# Nanobody substitutions against a MurR/RpiR family regulator

Target, a MurR/RpiR family transcriptional regulator from Alcaligenes (possibly a single domain): MVTTKRTRRISPEAESPRSTPQAMLARIRSLLLTMGVASQRIGEFVINYPAEVVHMSVSEVAERTQCSEGSVVGFCKLLGATGFQQLKISLAQQIVQPVQ

Starting nanobody, numbered sequentially rather than by an antibody scheme: QVQLQESGGGLVQAGGSLRLSCAASGSSFRILNAGWYRQAPGKQRELVAHSYSVPDTKYADSVKGRFTISRDNAKNTVYLQMNSLKPEDTAVYYCNAQILTLSGSEYNYWGQGTQVTVSS

Modelled complex:
């Protein structure tokens, strides 16, 4: 392969990255200190409660972090997600096993 | 490197109050969550209060209504206000904090502890 089944590139063996997306929690951690105040509150909450966030709405996250829904959506876009649903999907993919 | 320093412990009569402080010092970090734990002689360390995210906090049942944890991120300081103290609150109180650094690494730190003694 080249690759999994999202198709992709050459090399003398192949080229398409495939790249899988960067692990979302690691991305949040690496960027958190560079974010504005509202995004830091949201990111802190997500880092502390990733499994819970997967089951929440934008409104619930906004309420728990005392931020606007727009701030939650902006946080997701800052991380490269198209919105909160994509952020949740990325978090769920990262939470492969329950805590041992 | 981050260091936690507790202060505010001491001897107090039953019914009195104390305020503990835990100051985190170091370069470029954020407290993700932090709390207070206590250990009396011969007993296991137990949760007193833990602040996970503003405004989310957890208290041991034995201290609810009497103790209040708070956090000031601008000062990197966590406080425990202890009111209506009882002799059974006598213990060494430890600060614990989960710290995120600029590199994106998380570390858990404990302070050295501060003694609280409540006389009857």
């Amino acid at each position: 392969m080249v690759t999994t089944k999202r198709t992709r590139r050459i090399s003398p063996e192949a080229e398409s990255p495939r790249s899988t997306p960067q692990a979302m929690l690691a991305r949040i951690r690496s960027l958190l200190l560079t974010m504005g105040v509202a995004s830091q509150r949201i990111g802190e909450f997500v880092i502390n409660y990733p499994a819970e966030v997967v089951h929440m709405s934008v409104s619930e996250v906004a309420e728990r972090t005392q931020c606007s829904e727009g701030s939650v959506v902006g946080f997701c876009k800052l991380l490269g997600a198209t919105g909160f649903q994509q952020l949740k999907i990325s978090l769920a993919q990262q939470i492969v096993q329950p805590v041992q | 490197q981050v260091q936690l320093q507790e202060s505010g412990g001491g001897l107090v009569q039953a019914g009195g109050s104390l305020r503990l402080s835990c100051a985190a010092s170091g370069s470029s970090f954020r407290i993700l969550n932090a709390g207070w734990y206590r250990q009396a002689p011969g007993k296991q360390r137990e949760l007193v209060a833990h602040s996970y995210s503003v405004p989310d906090t957890k208290y041991a049942d034995s201290v609810k209504g009497r103790f209040t944890i708070s956090r000031d991120n601008a000062k990197n300081t966590v406080y425990l206000q202890m009111n209506s103290l009882k002799p059974e609150d006598t213990a060494v109180y430890y600060c614990n904090a989960q710290i995120l650094t600029l590199s994106g690494s998380e570390y858990n730190y404990w302070g050295q502890g501060t003694q609280v003694t409540v006389s009857s």

All structures and binding effects described here are computed predictions, not measurements.

## Leu29, Tyr56, Phe100 and Glu104

The first candidate has leucine in place of the nanobody's Phe29, tyrosine in place of Asp56, phenylalanine in place of Leu100 and glutamate in place of Gly104. In CDR1, Phe29 grazes target Leu33. In CDR2, Asp56 hydrogen-bonds to target Tyr49 and forms a salt bridge with target Arg64. In CDR3, Leu100 rests against target Arg29 and Leu32, while Gly104 brushes target Arg29 and Ser30.

Predicted affinity is much lower, and no reliable binding arrangement emerges. The individual effects cannot be separated. The starting design remains the parent sequence, the best so far and the basis for the next candidate.

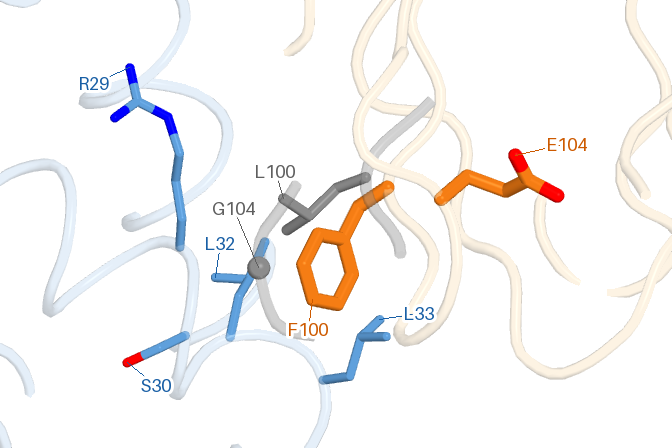
Nanobody Phe100 and Glu104, overlaid on the earlier pose near target Arg29, Ser30, Leu32 and Leu33, with old side chains gray, new ones orange and target residues blue. The close-ups each come from a single predicted structure, whose polar contacts are dashed; the description keeps to bonds found in a majority of the models.

## Thr104

Threonine in place of nanobody Gly104 adds a branched side chain beside target Arg29 and Ser30.

This alone makes predicted affinity far lower and leaves the complex poorly defined, so glycine stays. The loop may need glycine's small size or backbone freedom.

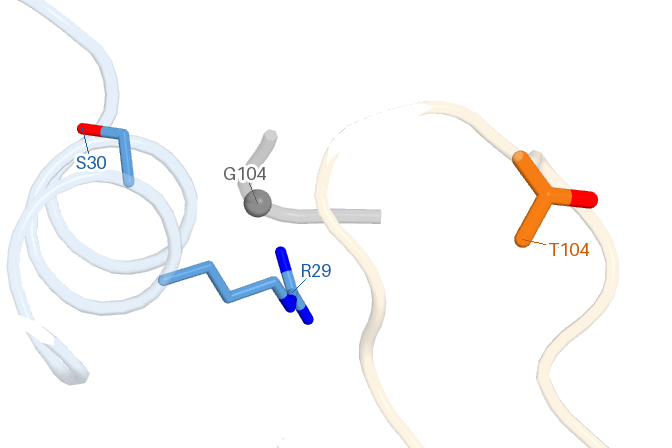
Nanobody Thr104, overlaid on the earlier pose near target Arg29 and Ser30.

## Ile29, Glu56 and Ser104

The nanobody receives isoleucine in place of Phe29, glutamate in place of Asp56 and serine in place of Gly104. The original residues meet target Leu33, Tyr49 and Arg64, and Arg29 and Ser30, respectively.

The candidate is set aside with much lower predicted affinity and no dependable placement. Glutamate preserves the charge, but its extra length, or either accompanying substitution, could disturb the fit.

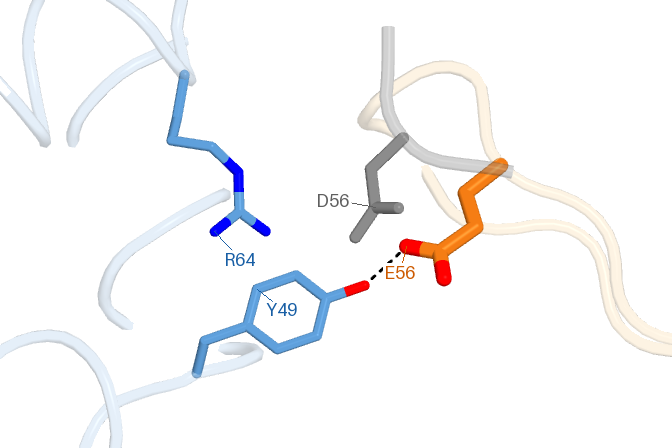
Nanobody Glu56 with target Tyr49 and Arg64.

## Ser104

Here serine in place of nanobody Gly104, at the edge of target Arg29 and Ser30, stands alone.

Predicted affinity is lower, and the parent sequence is retained. Serine settles against target Ser30, but nanobody Asp56 loses its salt bridge to target Arg64. Even a small side chain may shift the whole binder, and the bulkier threonine costs more.

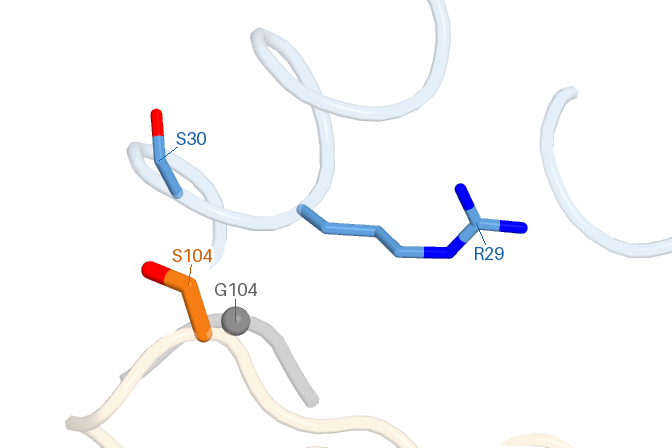
Nanobody Ser104 with target Arg29 and Ser30.

## Ile52

Next comes isoleucine in place of Tyr52 in CDR2. The tyrosine lies against target Tyr49, and its backbone hydrogen-bonds to target Asn48.

Predicted affinity is higher, making this the parent sequence. Isoleucine keeps both interactions and also presses against Asn48, while nanobody Ser53 gains a hydrogen bond to target Glu44. A compact aliphatic side chain probably lets the loop sit more snugly.

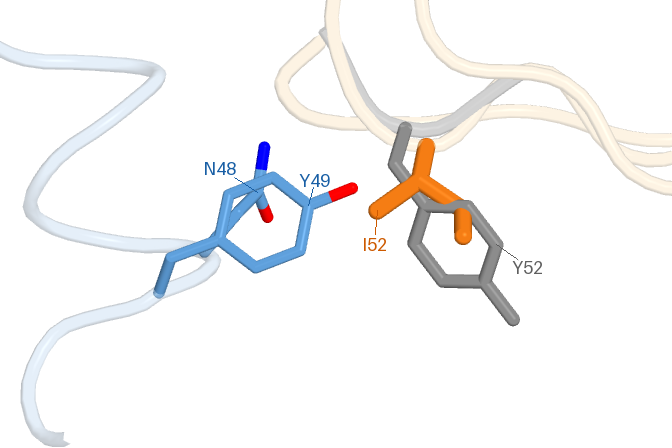
Nanobody Ile52 with target Asn48 and Tyr49.

## Ala30, Val53 and Val102

This candidate carries alanine in place of Arg30, valine in place of Ser53 and valine in place of Leu102. Nanobody Arg30 hydrogen-bonds to target Gln40 and pairs with target Glu44, which also bonds to Ser53. Leu102 leans on target Leu33.

With far lower predicted affinity and no credible complex, the candidate is dropped. Removing two polar partners of Glu44 is a plausible cause, though shortening residue 102 may contribute.

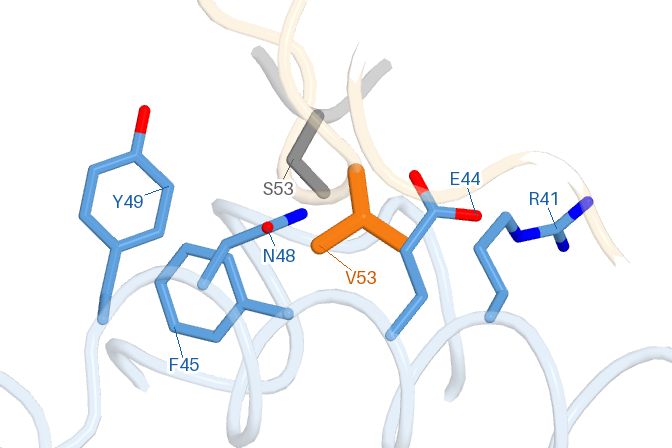
Nanobody Val53, overlaid on the earlier pose near target Arg41, Glu44, Phe45, Asn48 and Tyr49.

## Asp28

Aspartate in place of Ser28 puts a charge in CDR1, where the serine just reaches target Leu33.

Predicted affinity is much lower, so serine stays. Aspartate still grazes Leu33, and nanobody Arg30 and Leu100 even gain packing against target Leu32 and Leu33, respectively. The contacts do not explain the loss, although a charge beside a hydrophobic patch may be costly.

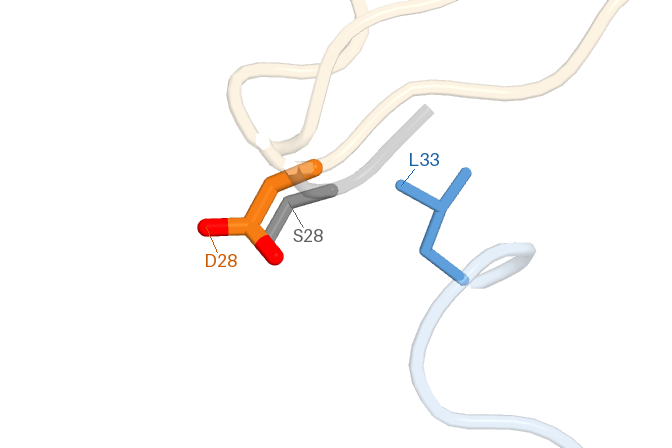
Nanobody Asp28 with target Leu33.

## Ile53 and Asn106

Isoleucine in place of nanobody Ser53 accompanies asparagine in place of Glu106 in CDR3. Ser53 hydrogen-bonds to target Glu44, and Glu106 forms a salt bridge with target Arg29.

The pair gives far lower predicted affinity and an uncertain placement, and neither is kept. Isoleucine lacks the hydroxyl and asparagine lacks the charge, so either could be responsible.

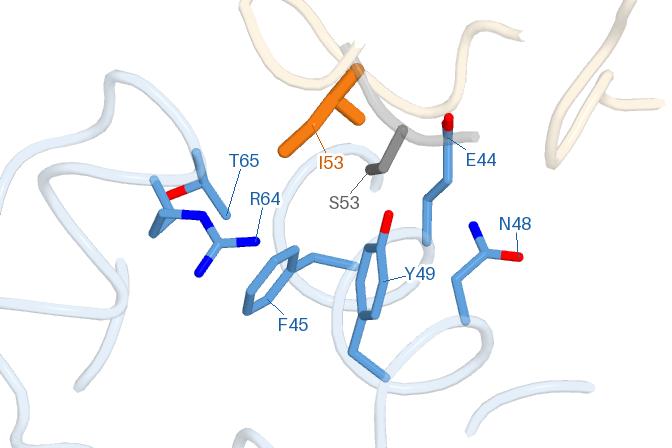
Nanobody Ile53 with target Glu44, Phe45, Asn48, Tyr49, Arg64 and Thr65.

## Ser33, Phe52, Pro56 and Met106

The nanobody takes serine in place of Asn33, phenylalanine in place of Ile52, proline in place of Asp56 and methionine in place of Glu106. Asn33, in CDR1, hydrogen-bonds to target Asn48, and Ile52 touches target Asn48 and Tyr49. The two acids pair with target Arg64 and Arg29.

Predicted affinity is again much lower, without a convincing complex, and the parent sequence stands. Losing both salt bridges is one possible explanation among several.

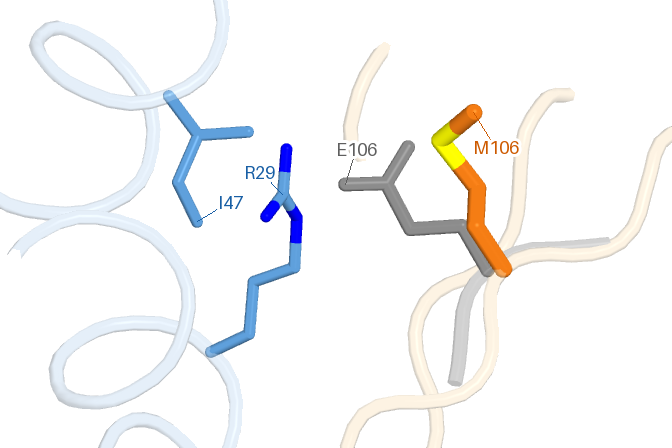
Nanobody Met106, overlaid on the earlier pose near target Arg29 and Ile47.

## Ser30 and Lys104

Serine in place of nanobody Arg30 is combined with lysine in place of Gly104. The arginine engages target Gln40 and Glu44, while the glycine skims target Arg29 and Ser30.

Much lower predicted affinity rules this candidate out, and its placement is unresolved. Serine cannot form the salt bridge, and lysine may crowd or repel target Arg29.

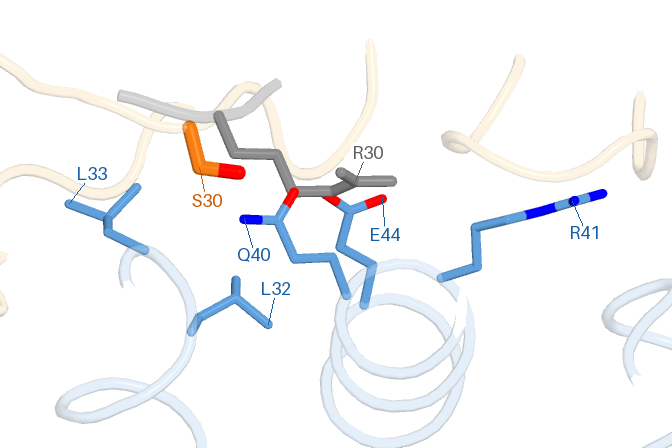
Nanobody Ser30 with target Leu32, Leu33, Gln40, Arg41 and Glu44.

## Ser33 and Pro56

Serine in place of nanobody Asn33 and proline in place of Asp56 now appear by themselves. The original residues bond to target Asn48 and to target Tyr49 and Arg64, respectively.

Predicted affinity is far lower, no trustworthy complex forms, and the pair is discarded. Proline removes a carboxylate and constrains the backbone, making it a reasonable but unproven suspect.

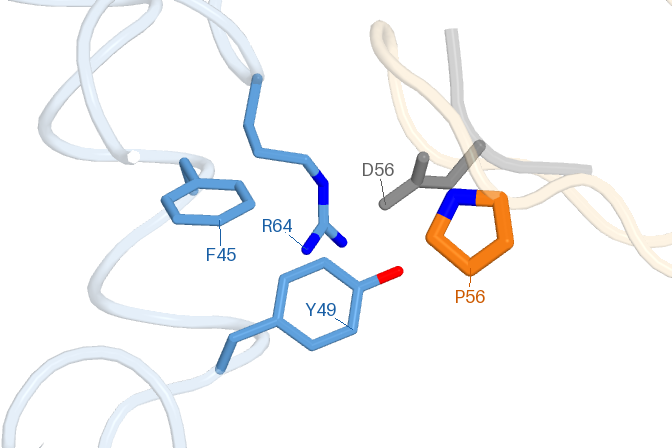
Nanobody Pro56, overlaid on the earlier pose near target Phe45, Tyr49 and Arg64.

## Val52 and Arg53

CDR2 receives valine in place of Ile52, which nestles against target Asn48 and Tyr49, and arginine in place of Ser53, a partner of target Glu44.

The parent sequence stays, since predicted affinity is much lower and the binding arrangement unclear. Arginine complements Glu44 in charge but may be too large here, and valine offers less packing surface.

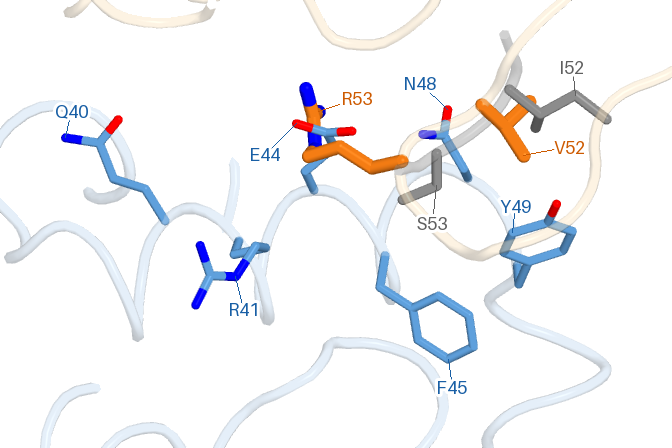
Nanobody Val52 and Arg53, overlaid on the earlier pose near target Gln40, Arg41, Glu44, Phe45, Asn48 and Tyr49.

## Leu29, Arg33, Lys98 and Asp106

This candidate has leucine in place of Phe29, arginine in place of Asn33, lysine in place of Gln98 and aspartate in place of Glu106. Nanobody Phe29 brushes target Leu33, Asn33 bonds to target Asn48, and Glu106 packs and pairs with target Arg29. Gln98, in CDR3, has no lasting target contact.

Predicted affinity is higher, and all four enter the parent sequence. Asp106 keeps the salt bridge without the packing, and Arg33 only skims Asn48. Leu29 still grazes target Leu33, and Lys98 makes no steady contact. These contacts leave the gain unexplained, but suggest that the hydrogen bond from position 33 is dispensable.

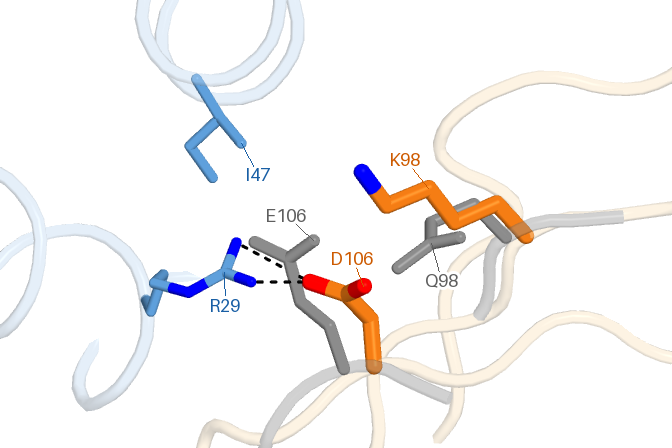
Nanobody Asp106 and Lys98 with target Arg29 and Ile47.

## Thr28 and Ile101

Threonine in place of Ser28 and isoleucine in place of Thr101 alter CDR1 and CDR3 residues that each lightly touch target Leu33.

The pair is carried forward with higher predicted affinity. Thr28 now packs against Leu33, while Ile101 stays peripheral. Nanobody Arg30 and Ser53 gain packing against target Leu32 and Tyr49, respectively. Threonine's extra methyl group plausibly suits the hydrophobic patch, though neither substitution is tested alone.

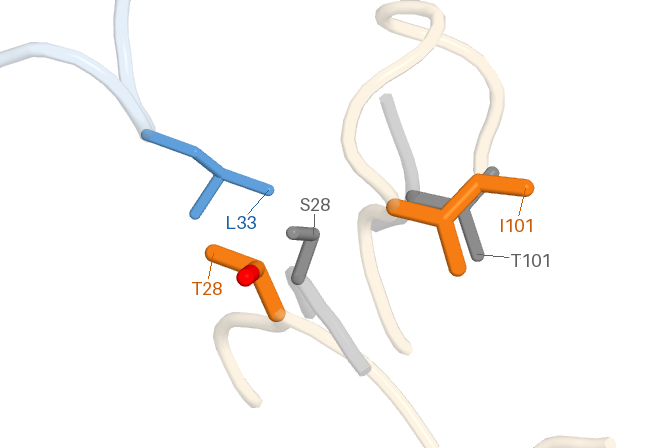
Nanobody Thr28 and Ile101 with target Leu33.

## His30, Lys31 and Tyr32

CDR1 takes histidine in place of Arg30, lysine in place of Ile31 and tyrosine in place of Leu32. Arg30 touches target Leu32 and Gln40 and pairs with target Glu44, which Ile31 grazes. The backbone of nanobody Leu32 bonds to target Asn48.

Predicted affinity is much lower, with no reliable placement, so none is adopted. Histidine, shorter and mostly uncharged, is probably a poor substitute in the salt bridge, but its neighbors may also matter.

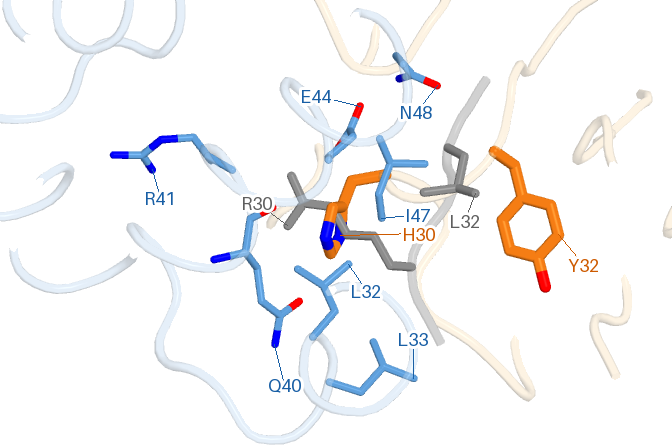
Nanobody His30 and Tyr32, overlaid on the earlier pose near target Leu32, Leu33, Gln40, Arg41, Glu44, Ile47 and Asn48.

## Ser33, Asp58 and Ile100

The substitutions are serine in place of Arg33, aspartate in place of Lys58 in CDR2 and isoleucine in place of Leu100. Of the old nanobody residues, only Leu100 consistently touches the target, at Arg29 and Leu32.

Higher predicted affinity makes this the parent sequence. Ile100 keeps those contacts, while Ser33 and Asp58 make no steady ones. Nanobody Gly104 gains a backbone hydrogen bond to target Arg29, and Arg30 now packs against target Glu44. Packing is lost between nanobody Arg30, Ser53 and Leu102 and target Leu32, Tyr49 and Leu33, respectively. The interface seems to resettle, with no single substitution clearly responsible. Serine's acceptance here adds to the suspicion of Pro56 earlier.

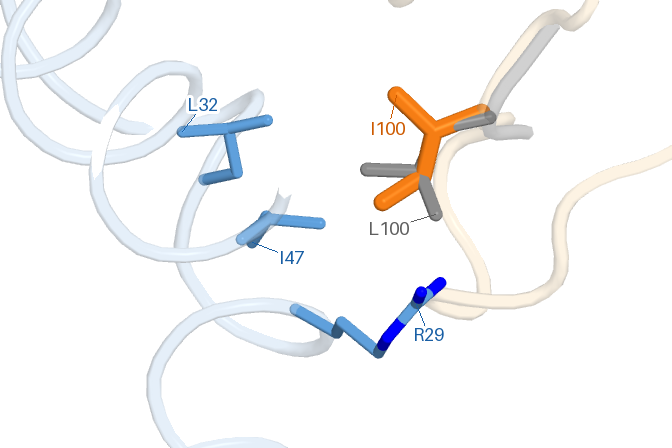
Nanobody Ile100 with target Arg29, Leu32 and Ile47, the old binder overlaid on the new pose.

## Tyr32, Tyr56 and Gln102

The nanobody receives tyrosine in place of Leu32, tyrosine in place of Asp56 and glutamine in place of Leu102. Its Leu32 backbone bonds to target Asn48, Asp56 bonds to target Tyr49, and Leu102 skims target Ser30, Leu33 and Thr34.

The candidate is passed over, with far lower predicted affinity and an ill-defined complex. Either new ring might crowd the interface, and glutamine is more polar than the leucine it replaces.

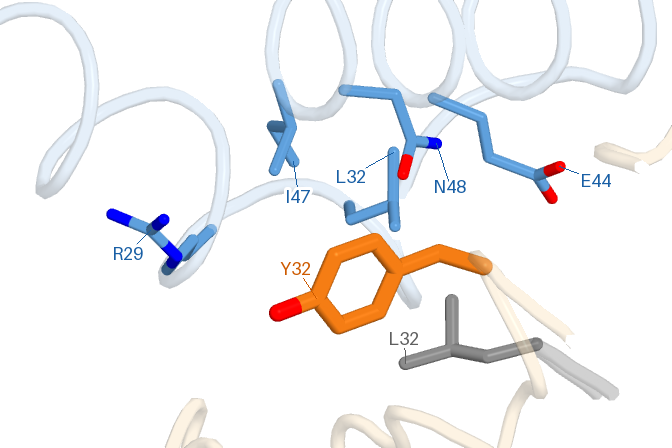
Nanobody Tyr32 with target Arg29, Leu32, Glu44, Ile47 and Asn48.

## Tyr29, Gln53, Arg100 and Thr103

This candidate has tyrosine in place of Leu29, glutamine in place of Ser53, arginine in place of Ile100 and threonine in place of Ser103. Nanobody Leu29 grazes target Leu33, and Ser53 now bonds to target Tyr49. Ile100 rests on target Arg29 and Leu32, and Ser103 brushes target Ser30.

Predicted affinity is much lower and the placement doubtful, leaving the parent sequence unchanged. A positive charge facing target Arg29 is one likely difficulty, though all four side chains grow.

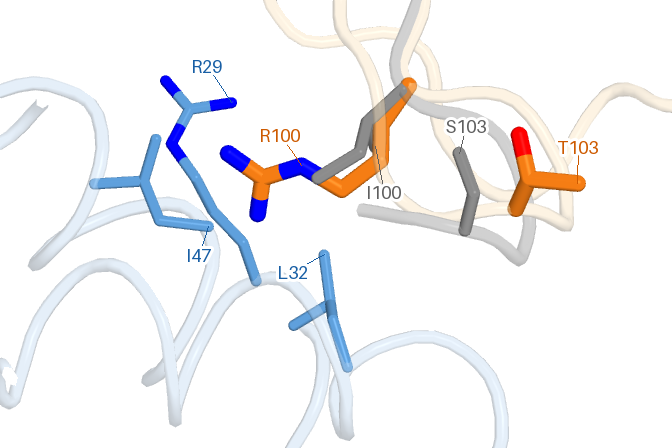
Nanobody Arg100 and Thr103, overlaid on the earlier pose near target Arg29, Leu32 and Ile47.

## Lys100

Lysine in place of nanobody Ile100 changes only the residue lying against target Arg29 and Leu32.

Predicted affinity is far lower, no credible complex emerges, and isoleucine stays. Lysine probably packs less well and repels Arg29, consistent with the arginine candidate.

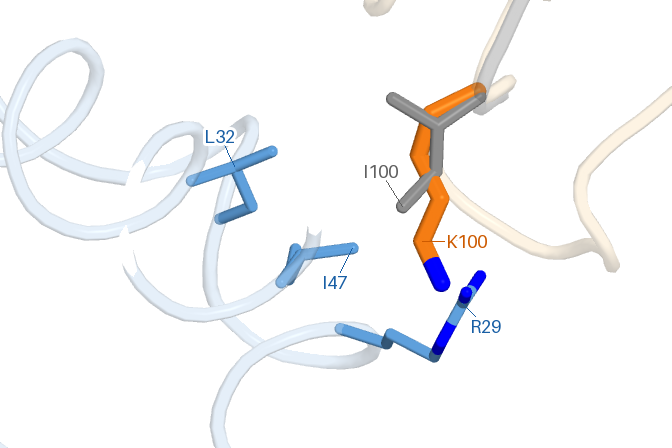
Nanobody Lys100, overlaid on the earlier pose near target Arg29, Leu32 and Ile47.

## What the predictions favor

The best design overall is the candidate that introduces Ser33, Asp58 and Ile100: QVQLQESGGGLVQAGGSLRLSCAASGSTLRILSAGWYRQAPGKQRELVAHSISVPDTDYADSVKGRFTISRDNAKNTVYLQMNSLKPEDTAVYYCNAKIIILSGSDYNYWGQGTQVTVSS

It also inherits Thr28, Leu29, Ile52, Lys98, Ile101 and Asp106. Its predicted affinity is much higher than the starting nanobody's, and its interface is modelled with confidence.

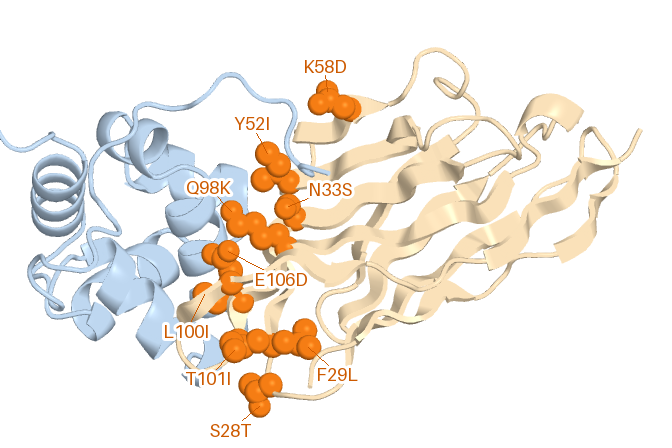
The final complex, with the target pale blue, the nanobody pale orange and side chains that differ from the start as orange spheres.

The predictions favor complementary charges on this largely helical surface. Nanobody Arg30 and framework Arg71 pair with target Glu44, Arg30 also bonds to target Gln40, and an acid at position 106 pairs with target Arg29.

Compact side chains provide the packing: nanobody Ile52 against target Asn48 and Tyr49, Ile100 against target Arg29 and Leu32, and Thr28 against target Leu33. Small polar residues, Ser53 and Asp56, hydrogen-bond to target Tyr49. The backbones of nanobody Leu32 and Gly104 bond to target Asn48 and Arg29, respectively.

Single substitutions argue most directly against aspartate at nanobody position 28, lysine at 100, and serine or threonine at 104. Replacing Arg30, Leu32, Ser53 or Asp56, or removing the charge at 106, also accompanies lower predicted affinity, but only in combinations, so those cautions are less certain.